Researcher: A tryptophan sits in a loop at this site on a protein-tyrosine-phosphatase from Actinomycetes, with a proline and a methionine nearby.

The target sequence is: MTISVMTVCTGNMCRSPLAERLLAIRAAAVGLDVVVDSAGTRAANGMEIHRETRRVLRGYGGDGGGFASRLLTARLLSGRDLVLTATRAHRDAVQELAPMLWKKTYTILEAARLADADETVTVEGLARARLSITTDDPALDVEDPIGRDPEVFDRTGAQISDAVDSIVRLLGRG

The starting minibinder is: MSDDDLVMSDEPSEFEELVRRAYRILNDILKYLERNGASLEEKEAVYDAMDALMRLLKAVKRS

Co-folded model of the target and the binder:
Amino acid sequence: MTISVMTVCTGNMCRSPLAERLLAIRAAAVGLDVVVDSAGTRAANGMEIHRETRRVLRGYGGDGGGFASRLLTARLLSGRDLVLTATRAHRDAVQELAPMLWKKTYTILEAARLADADETVTVEGLARARLSITTDDPALDVEDPIGRDPEVFDRTGAQISDAVDSIVRLLGRG
Amino acid sequence: MSDDDLVMSDEPSEFEELVRRAYRILNDILKYLERNGASLEEKEAVYDAMDALMRLLKAVKRS
């Protein structure tokens, strides 16, 4: 059974494409049947992944080719098993568009935290596990690197890369 | 007649919009309960309401 995952940030040029590509590559590397794509809450359609994000992605063994940014719509969220957002504000935006998806929508860092806190938690178990943590914690946000020094792209990239490893373990549980 | 996948329209019907509003209220209740230290059982009751709302939405779409 294929697991459908969408990653979400603002522009769909930095945080969500990085998470998308790393998740797709690493899930495939361990034999998981996962389809990943991404969108942005204020994205222009058809843009390439940001140059600094492509550099960071390449450093993690990924490739930015064939990517085109997309504006997030409710229709794009149809049929998703998991929605992973860069920030709590993006999580709120997804909730506004598709409020029935709350049980399937997490920040990237939130999902990673839940996956690491209990190694038995599955994707379907995330919603119940969430009830035991604070969901309005600024530490659940990945900083927006756009317009910032390459160091910020490196730092946020490492944060996303580490969280993706936790999420791949979660996807493999069940 | 399929009842498994909920398709989310960019132009929802009046009924779909009412369901979306009800979910938004339930989500706000969850946030309130979290801020106020509610028990796991209290928060799970909100999930039960969400589940019932999803069953209603699926039943209406099936007919």
């Amino acid at each position: 059974m294929t697991i459908s995952v969408m990653t979400v940030c603002t522009g769909n040029m930095c945080r969500s494409p990085l998470a998308e590509r790393l998740l797709a590559i690493r899930a495939a590397a361990v034999g998981l049947d996962v389809v990943v794509d991404s969108a942005g809450t204020r994205a222009a359609n058809g843009m390439e992944i940001h140059r600094e994000t492509r550099r960071v992605l390449r450093g993690y063994g990924g490739d930015g080719g064939g990517f085109a940014s997309r504006l997030l719509t409710a229709r794009l969220l149809s049929g998703r098993d998991l929605v992973l957002t860069a920030t709590r504000a993006h999580r709120d935006a997804v909730q506004e568009l598709a409020p029935m998806l709350w049980k399937k929508t997490y920040t990237i860092l939130e999902a990673a935290r839940l996956a690491d806190a209990d190694e038995t938690v599955t994707v379907e178990g995330l919603a119940r596990a969430r009830l035991s943590i604070t969901t309005d914690d600024p530490a659940l946000d990945v900083e927006d690197p756009i317009g910032r020094d390459p160091e910020v792209f490196d730092r946020t990239g490492a944060q996303i890369s580490d969280a993706v490893d936790s999420i791949v373990r979660l996807l493999g549980r069940g | 007649m399929s009842d498994d996948d909920l398709v989310m329209s960019d132009e929802p019907s009046e009924f779909e919009e009412l369901v979306r509003r009800a979910y938004r209220i339930l989500n706000d209740i969850l946030k309130y309960l979290e801020r106020n230290g509610a028990s796991l059982e209290e928060k799970e009751a909100v999930y039960d309401a969400m589940d019932a709302l999803m069953r209603l939405l699926k039943a209406v779409k099936r007919s």

How do they meet?

Modeller: All structures and outcomes here are computed rather than measured. The binder's second helix lies against that tryptophan, target Trp102, and reaches Leu131. Its first helix runs past target Pro99, Glu96 and Thr135, while its N-terminal loop meets Ala74 and Arg75. Each candidate carries edits to the binder and is compared with the parent, the best design so far.

Researcher: Does R24E bind more tightly or more loosely than the parent?

Modeller: Far more loosely, by prediction. Binder Arg24, in the first helix, forms a salt bridge with target Glu96. Glutamate still packs there but puts two negative charges together, so repulsion is the likely cause.

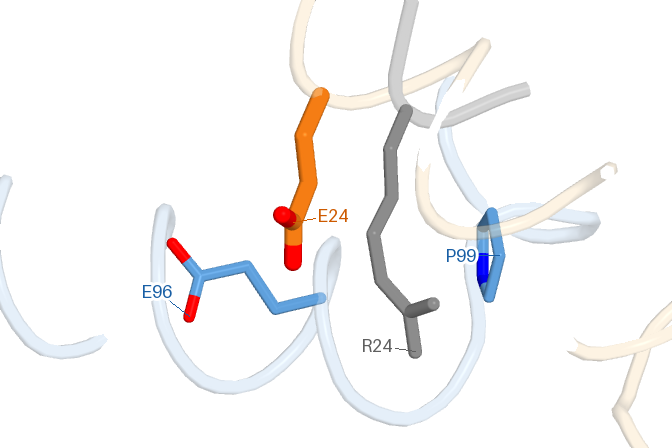
R24E beside target Glu96 and Pro99, with the old side chain gray, the new one orange and target residues blue. These views use one predicted model apiece and draw its polar contacts as dashes; the text goes by what most predictions agree on, which may be fewer bonds.

Researcher: True or false: K43Y costs binding.

Modeller: True, the predicted loss is large. Binder Lys43, in the second helix, hydrogen-bonds to the backbone of target Leu131. With tyrosine, no reliable pose emerges. Perhaps a rigid ring cannot reach that backbone as a flexible amine can.

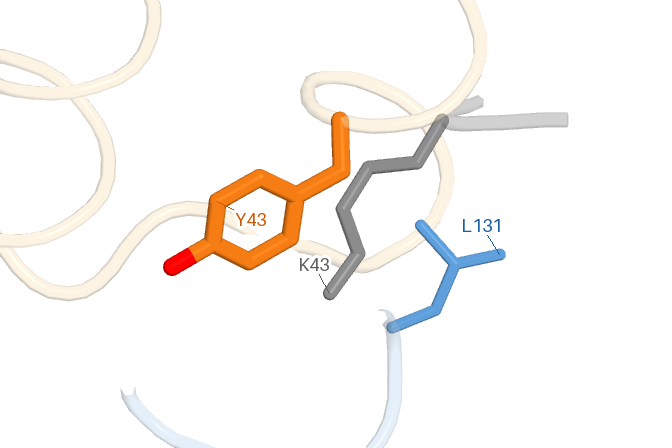
K43Y near target Leu131.

Researcher: How does E34I/M50L affect the bound state?

Modeller: It is strongly destabilised in the model. Binder Glu34, in the first helix, packs against target Thr134 and Thr135 and hydrogen-bonds to Thr135. Isoleucine cannot make such bonds and only grazes that loop. Binder Leu50, in the second helix, keeps methionine's contact with target Trp102. That casts suspicion on E34I, though the edits are not separated.

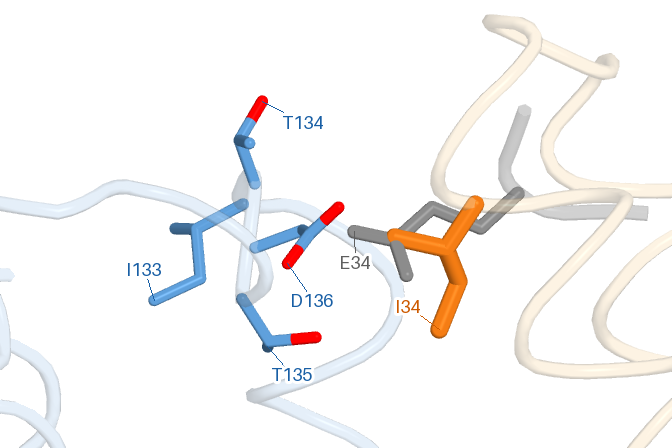
E34I beside target Ile133, Thr134, Thr135 and Asp136.

Researcher: Does M8H/K31L make the binder stick better?

Modeller: No, predicted binding worsens, and the pose shifts. In the binder's loop, Met8 brushes target Ala74, Arg75 and Ala98, whereas histidine finds no lasting contact. In the first helix, leucine gives up Lys31's salt bridge to target Asp92. Either edit could be responsible.

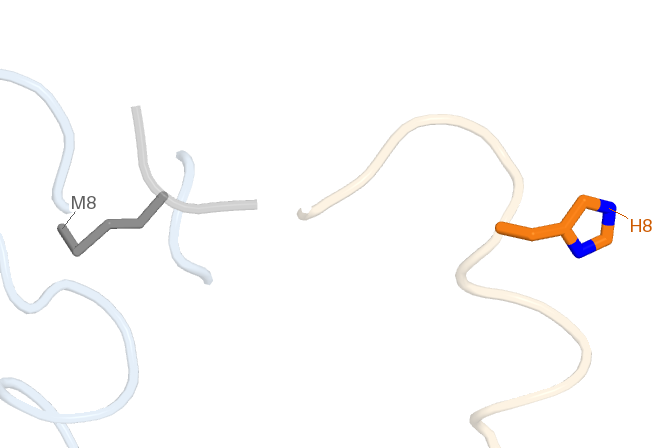
M8H, with the old binder laid onto the new pose and no target residue close enough to draw.

Researcher: Assess whether R20E/E34K damages binding.

Modeller: It does, severely, in the prediction. Binder Arg20, in the first helix, rests on target Pro99, and Glu34 holds Thr135. With both charges reversed, the binder has no dependable placement, so there are no new contacts to interpret.

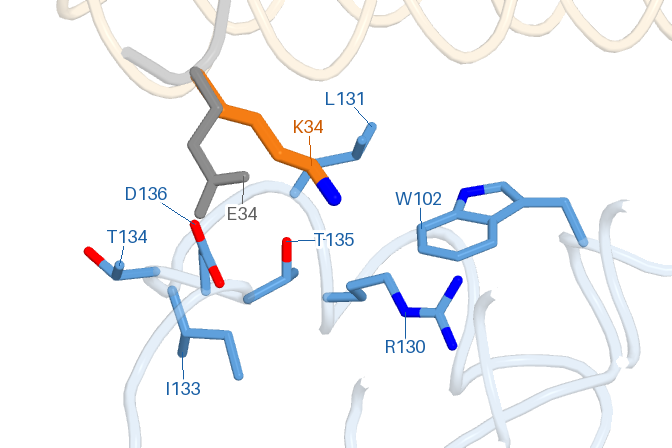
E34K, laid onto the parent's pose, near target Ile133, Thr134, Thr135 and Asp136.

Researcher: Is D4S/L30G tighter or looser?

Modeller: Tighter, as modelled, and it becomes the parent. Neither binder Asp4, in the loop, nor Leu30, in the first helix, has a steady target contact. Ser4 skims target Ser78 and Gly79, and Gly30 stays out of contact. Meanwhile binder Asp10 gains packing on target Arg75, and Glu34 a hydrogen bond to the backbone of Asp136. The benefit may be indirect, and neither edit can claim it alone.

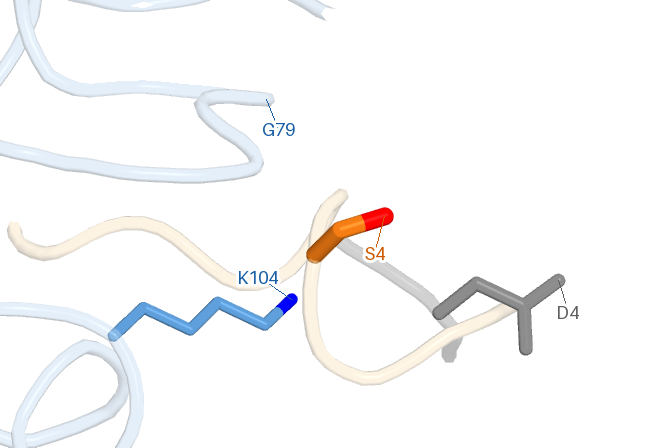
D4S near target Gly79 and Lys104, with the old binder laid onto the new pose.

Researcher: True or false: R20M weakens binding.

Modeller: True, predicted binding falls. In this parent, binder Arg20 lies along target Glu96, Leu97 and Pro99 and hydrogen-bonds to the Leu97 backbone. Methionine just brushes Glu96, and binder Asp10 loses its backbone bonds to target Ala74 and Arg75. Arginine's reach and hydrogen-bonding tip both seem useful.

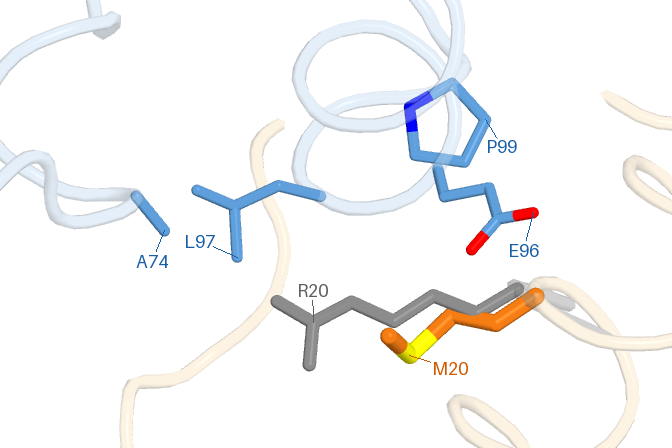
R20M among target Ala74, Glu96, Leu97 and Pro99.

Researcher: What does Y23F/R24H do to the bound state?

Modeller: Its computed stability is about the same, so the parent stays. In the first helix, phenylalanine lacks Tyr23's hydrogen bond to target Gln95 but still packs on Gln95, Pro99 and Trp102. Binder His24 hydrogen-bonds to target Glu96, where arginine packs in the parent. Binder Asp10 lets go of target Ala74 and Arg75, so gains and losses may cancel.

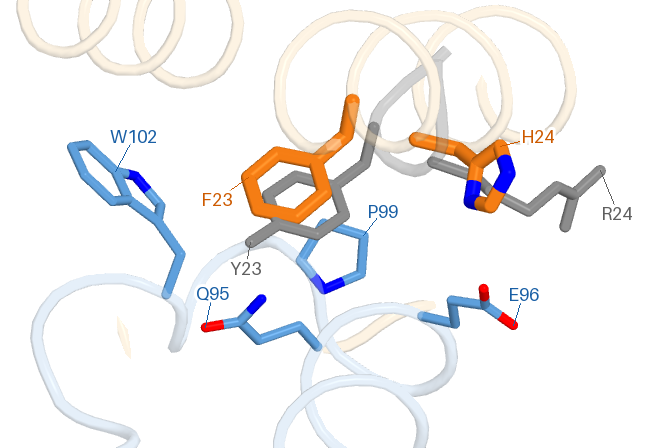
Y23F/R24H beside target Gln95, Glu96, Pro99 and Trp102.

Researcher: Does D10S/E34I improve binding?

Modeller: No, it is predicted to be much worse, with no convincing pose. Binder Asp10, in the loop, bonds to the backbone of target Ala74 and Arg75 and pairs with Arg75's charge. Glu34 bonds to target Thr135 and Asp136. Removing both carboxylates plausibly frees two separate anchors at once.

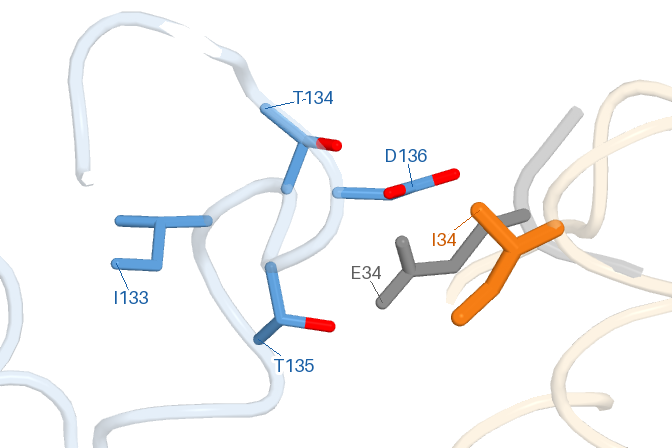
E34I near target Ile133, Thr134, Thr135 and Asp136.

Researcher: Does R24Q/Y47L harm binding?

Modeller: It does; modelled binding suffers badly. Binder Gln24 trades arginine's packing on target Glu96 for a bond to its backbone and contact with Pro99. In the second helix, Tyr47 spans target Trp102, Ala127 and Leu131 and hydrogen-bonds to the Ala127 backbone. Leucine keeps Trp102 and Ala127 and touches Lys103 and Arg128, but loses Leu131 and that bond. Either edit may contribute.

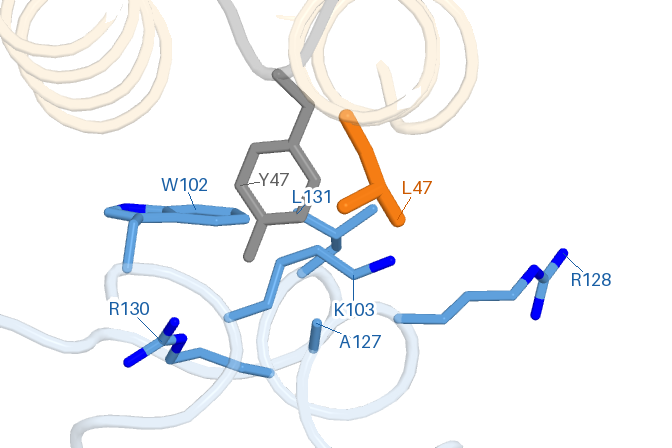
Y47L among target Trp102, Ala127, Arg128 and Leu131.

Researcher: Does M8F tighten or loosen the complex?

Modeller: Neither; it is expected to bind about as well, and is not kept. Binder Met8 packs on target Pro99 and Met100 in this parent, and phenylalanine does likewise. Either nonpolar side chain seems to suit that patch.

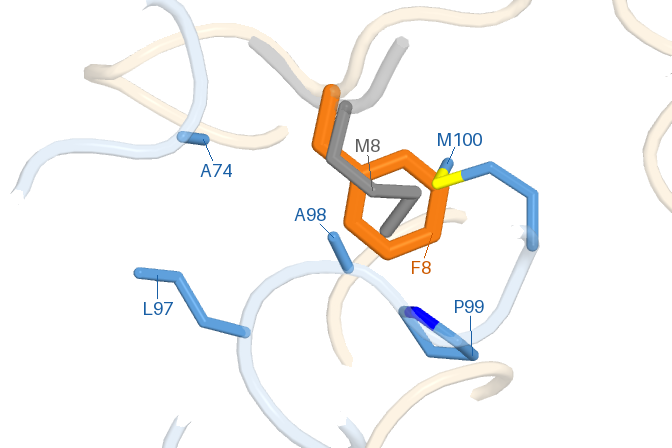
M8F beside target Ala98, Pro99 and Met100.

Researcher: True or false: Y23R/L40M costs binding.

Modeller: False; predicted binding is retained, though the parent stays. Binder Arg23 loses tyrosine's bond to target Gln95 and its contact with Trp102, but still packs on Gln95 and Pro99 and adds a salt bridge to Glu96, which may compensate. In the second helix, Met40 rests on target Leu131 just as leucine does.

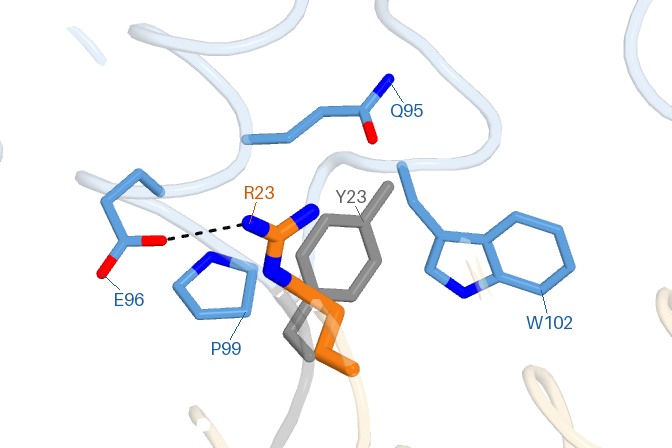
Y23R among target Gln95, Glu96, Pro99 and Trp102.

Researcher: How would you characterise the bound state with R20K/Y47L?

Modeller: Greatly destabilised, by prediction. Binder Lys20 keeps arginine's positive charge but reaches only target Glu96, losing Leu97 and Pro99. Leu47 again lacks tyrosine's contact with target Leu131 and its bond to Ala127. Both helices lose contacts, so the blame cannot be divided.

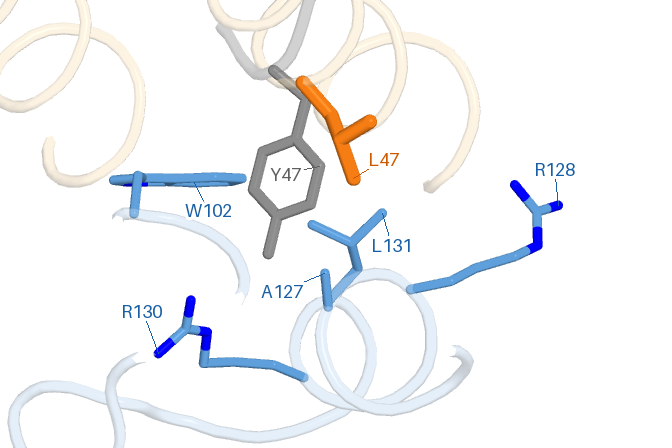
Y47L near target Trp102, Ala127 and Leu131.

Researcher: Does K43I help the binder stick?

Modeller: No, computed binding is far worse. Isoleucine packs on target Leu131 but cannot make lysine's hydrogen bond to its backbone, and binder Tyr47 loses its bond to target Ala127. Together with K43Y, this suggests the spot needs a flexible hydrogen-bond donor, despite the nonpolar neighbour.

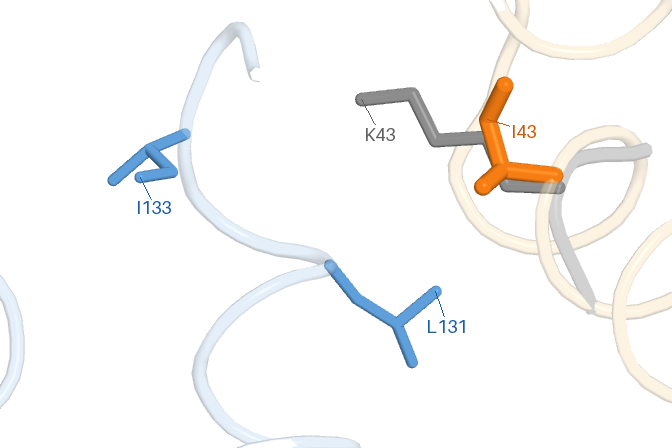
K43I beside target Leu131 and Ile133.

Researcher: Assess whether S4T/Y47L damages binding.

Modeller: It does, heavily, in the model. Binder Thr4, like serine, only skims the target around Ser78 and Gly79. Leu47 touches target Trp102, Lys103 and Arg128, but loses tyrosine's hold on Ala127 and Leu131. Y47L has now accompanied large predicted losses with different partner edits, which implicates it without isolating it.

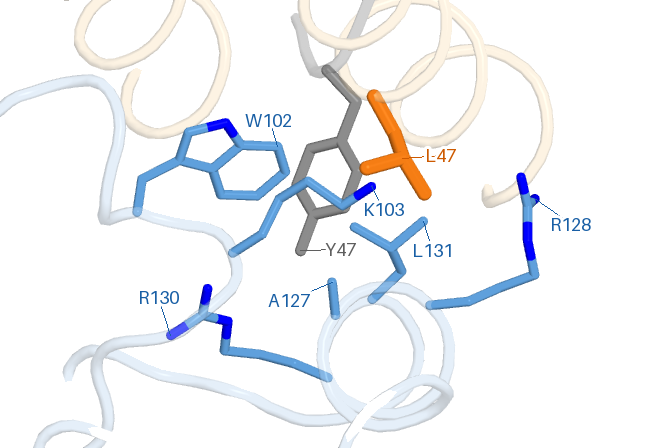
Y47L among target Trp102, Lys103, Ala127, Arg128 and Leu131.

Researcher: Is Y23L/M54Y tighter or looser than the parent?

Modeller: Looser, the prediction says. Binder Leu23 touches target Pro99 and Met100 but gives up tyrosine's contacts with Gln95, Glu96 and Trp102. In the second helix, Met54 lies across target Pro99, Met100 and Trp102, while tyrosine there keeps only Met100. Thinner coverage of this nonpolar patch may explain the loss.

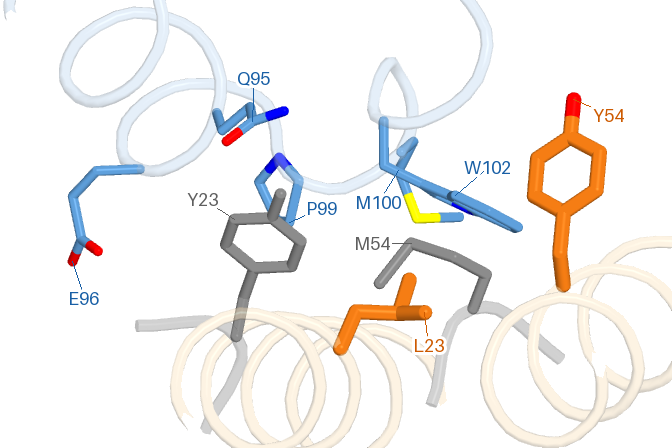
Y23L/M54Y around target Gln95, Pro99, Met100 and Trp102.

Researcher: True or false: E34V/Y47E reduces binding.

Modeller: True, the predicted drop is large, and no trustworthy pose remains. Valine cannot make binder Glu34's hydrogen bonds to target Thr135 and Asp136. Glutamate replaces Tyr47's ring with a charge where the parent meets target Trp102 and Leu131. Both are plausible causes.

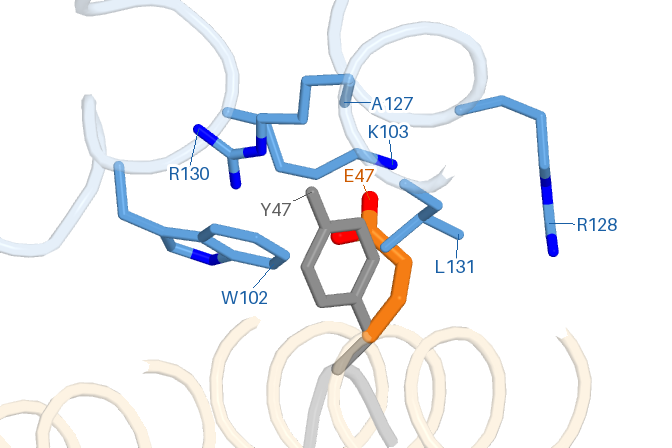
Y47E near target Trp102, Ala127 and Leu131.

Researcher: What is the impact of M50K on the bound state?

Modeller: It is stabilised in the model, and this candidate becomes the parent. Lysine packs on target Trp102 as methionine does. Binder Lys43 gains packing on target Leu131 and a bond to the Ile133 backbone, and Tyr47 reaches Lys103, although Glu44's salt bridge to target Arg128 and some packing elsewhere disappear. A positive charge near an aromatic ring can be favourable, but the contacts do not establish that as the cause.

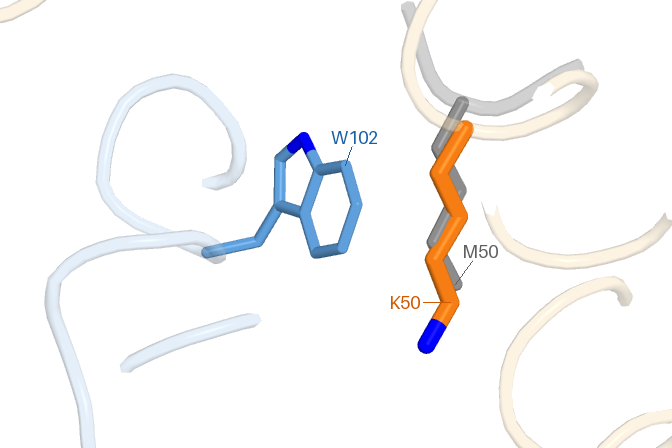
M50K against target Trp102.

Researcher: Does R20V/K50R make the binder stick better?

Modeller: No, expected binding falls sharply. Binder Val20 only grazes target Glu96 and Pro99, losing arginine's bond to Leu97. Arg50 keeps lysine's packing on target Trp102 and adds a hydrogen bond to Gln95. Given R20M, I suspect the valine, though a cost from K50R cannot be excluded.

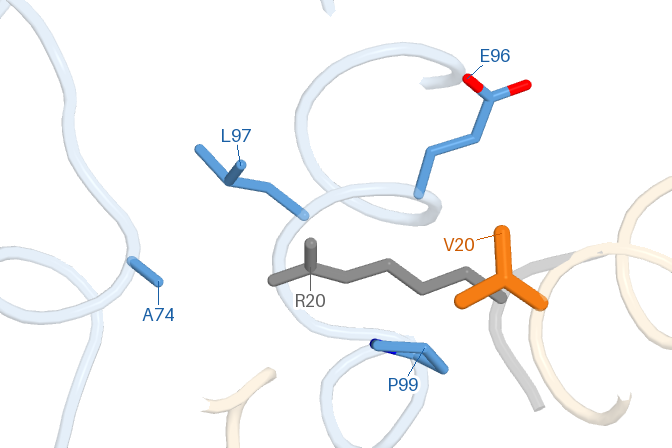
R20V near target Ala74, Glu96, Leu97 and Pro99.

Researcher: Which design is best overall?

Modeller: The one carrying D4S/L30G/M50K. It is predicted to bind far better than the start, with a confidently modelled interface.

Its sequence is: MSDSDLVMSDEPSEFEELVRRAYRILNDIGKYLERNGASLEEKEAVYDAKDALMRLLKAVKRS

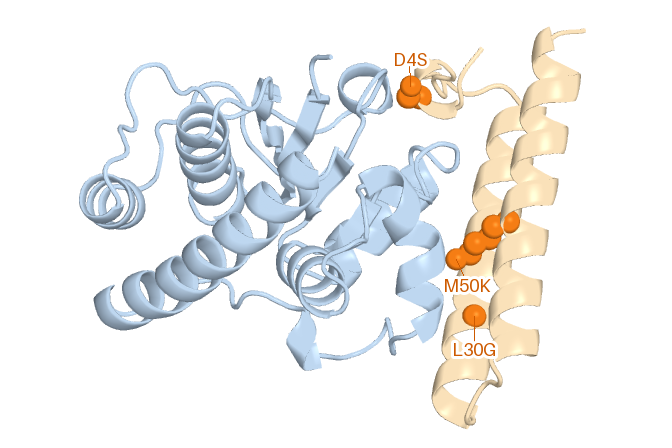
The final complex, with the target pale blue, the binder pale orange and side chains that differ from the start as orange spheres.

Researcher: What does this target want from a binder?

Modeller: The predictions favor covering target Pro99, Met100 and Trp102 while hydrogen-bonding to the backbone around them. Binder Met8, Tyr23, Met54 and Tyr47 supply much of that cover, with Tyr47 extending to target Ala127 and Leu131. At binder position 50, lysine is preferred to methionine against the tryptophan.

The clearest polar preferences are binder Arg20, for the backbone of target Leu97, and Lys43, for that of Leu131 and Ile133. The evidence for an acid at position 34, facing target Thr135, and at position 10, facing Arg75, comes only from paired edits, as does that for Tyr47 and for Ser4 with Gly30.

There is latitude at binder position 8 for phenylalanine and, within the pairs tried, for phenylalanine or arginine at 23, histidine at 24 and methionine at 40. The predictions argue against an acid at 24 facing target Glu96, against shrinking Tyr47, and against trading the hydrogen-bonding side chains at 20, 34 or 43 for nonpolar ones.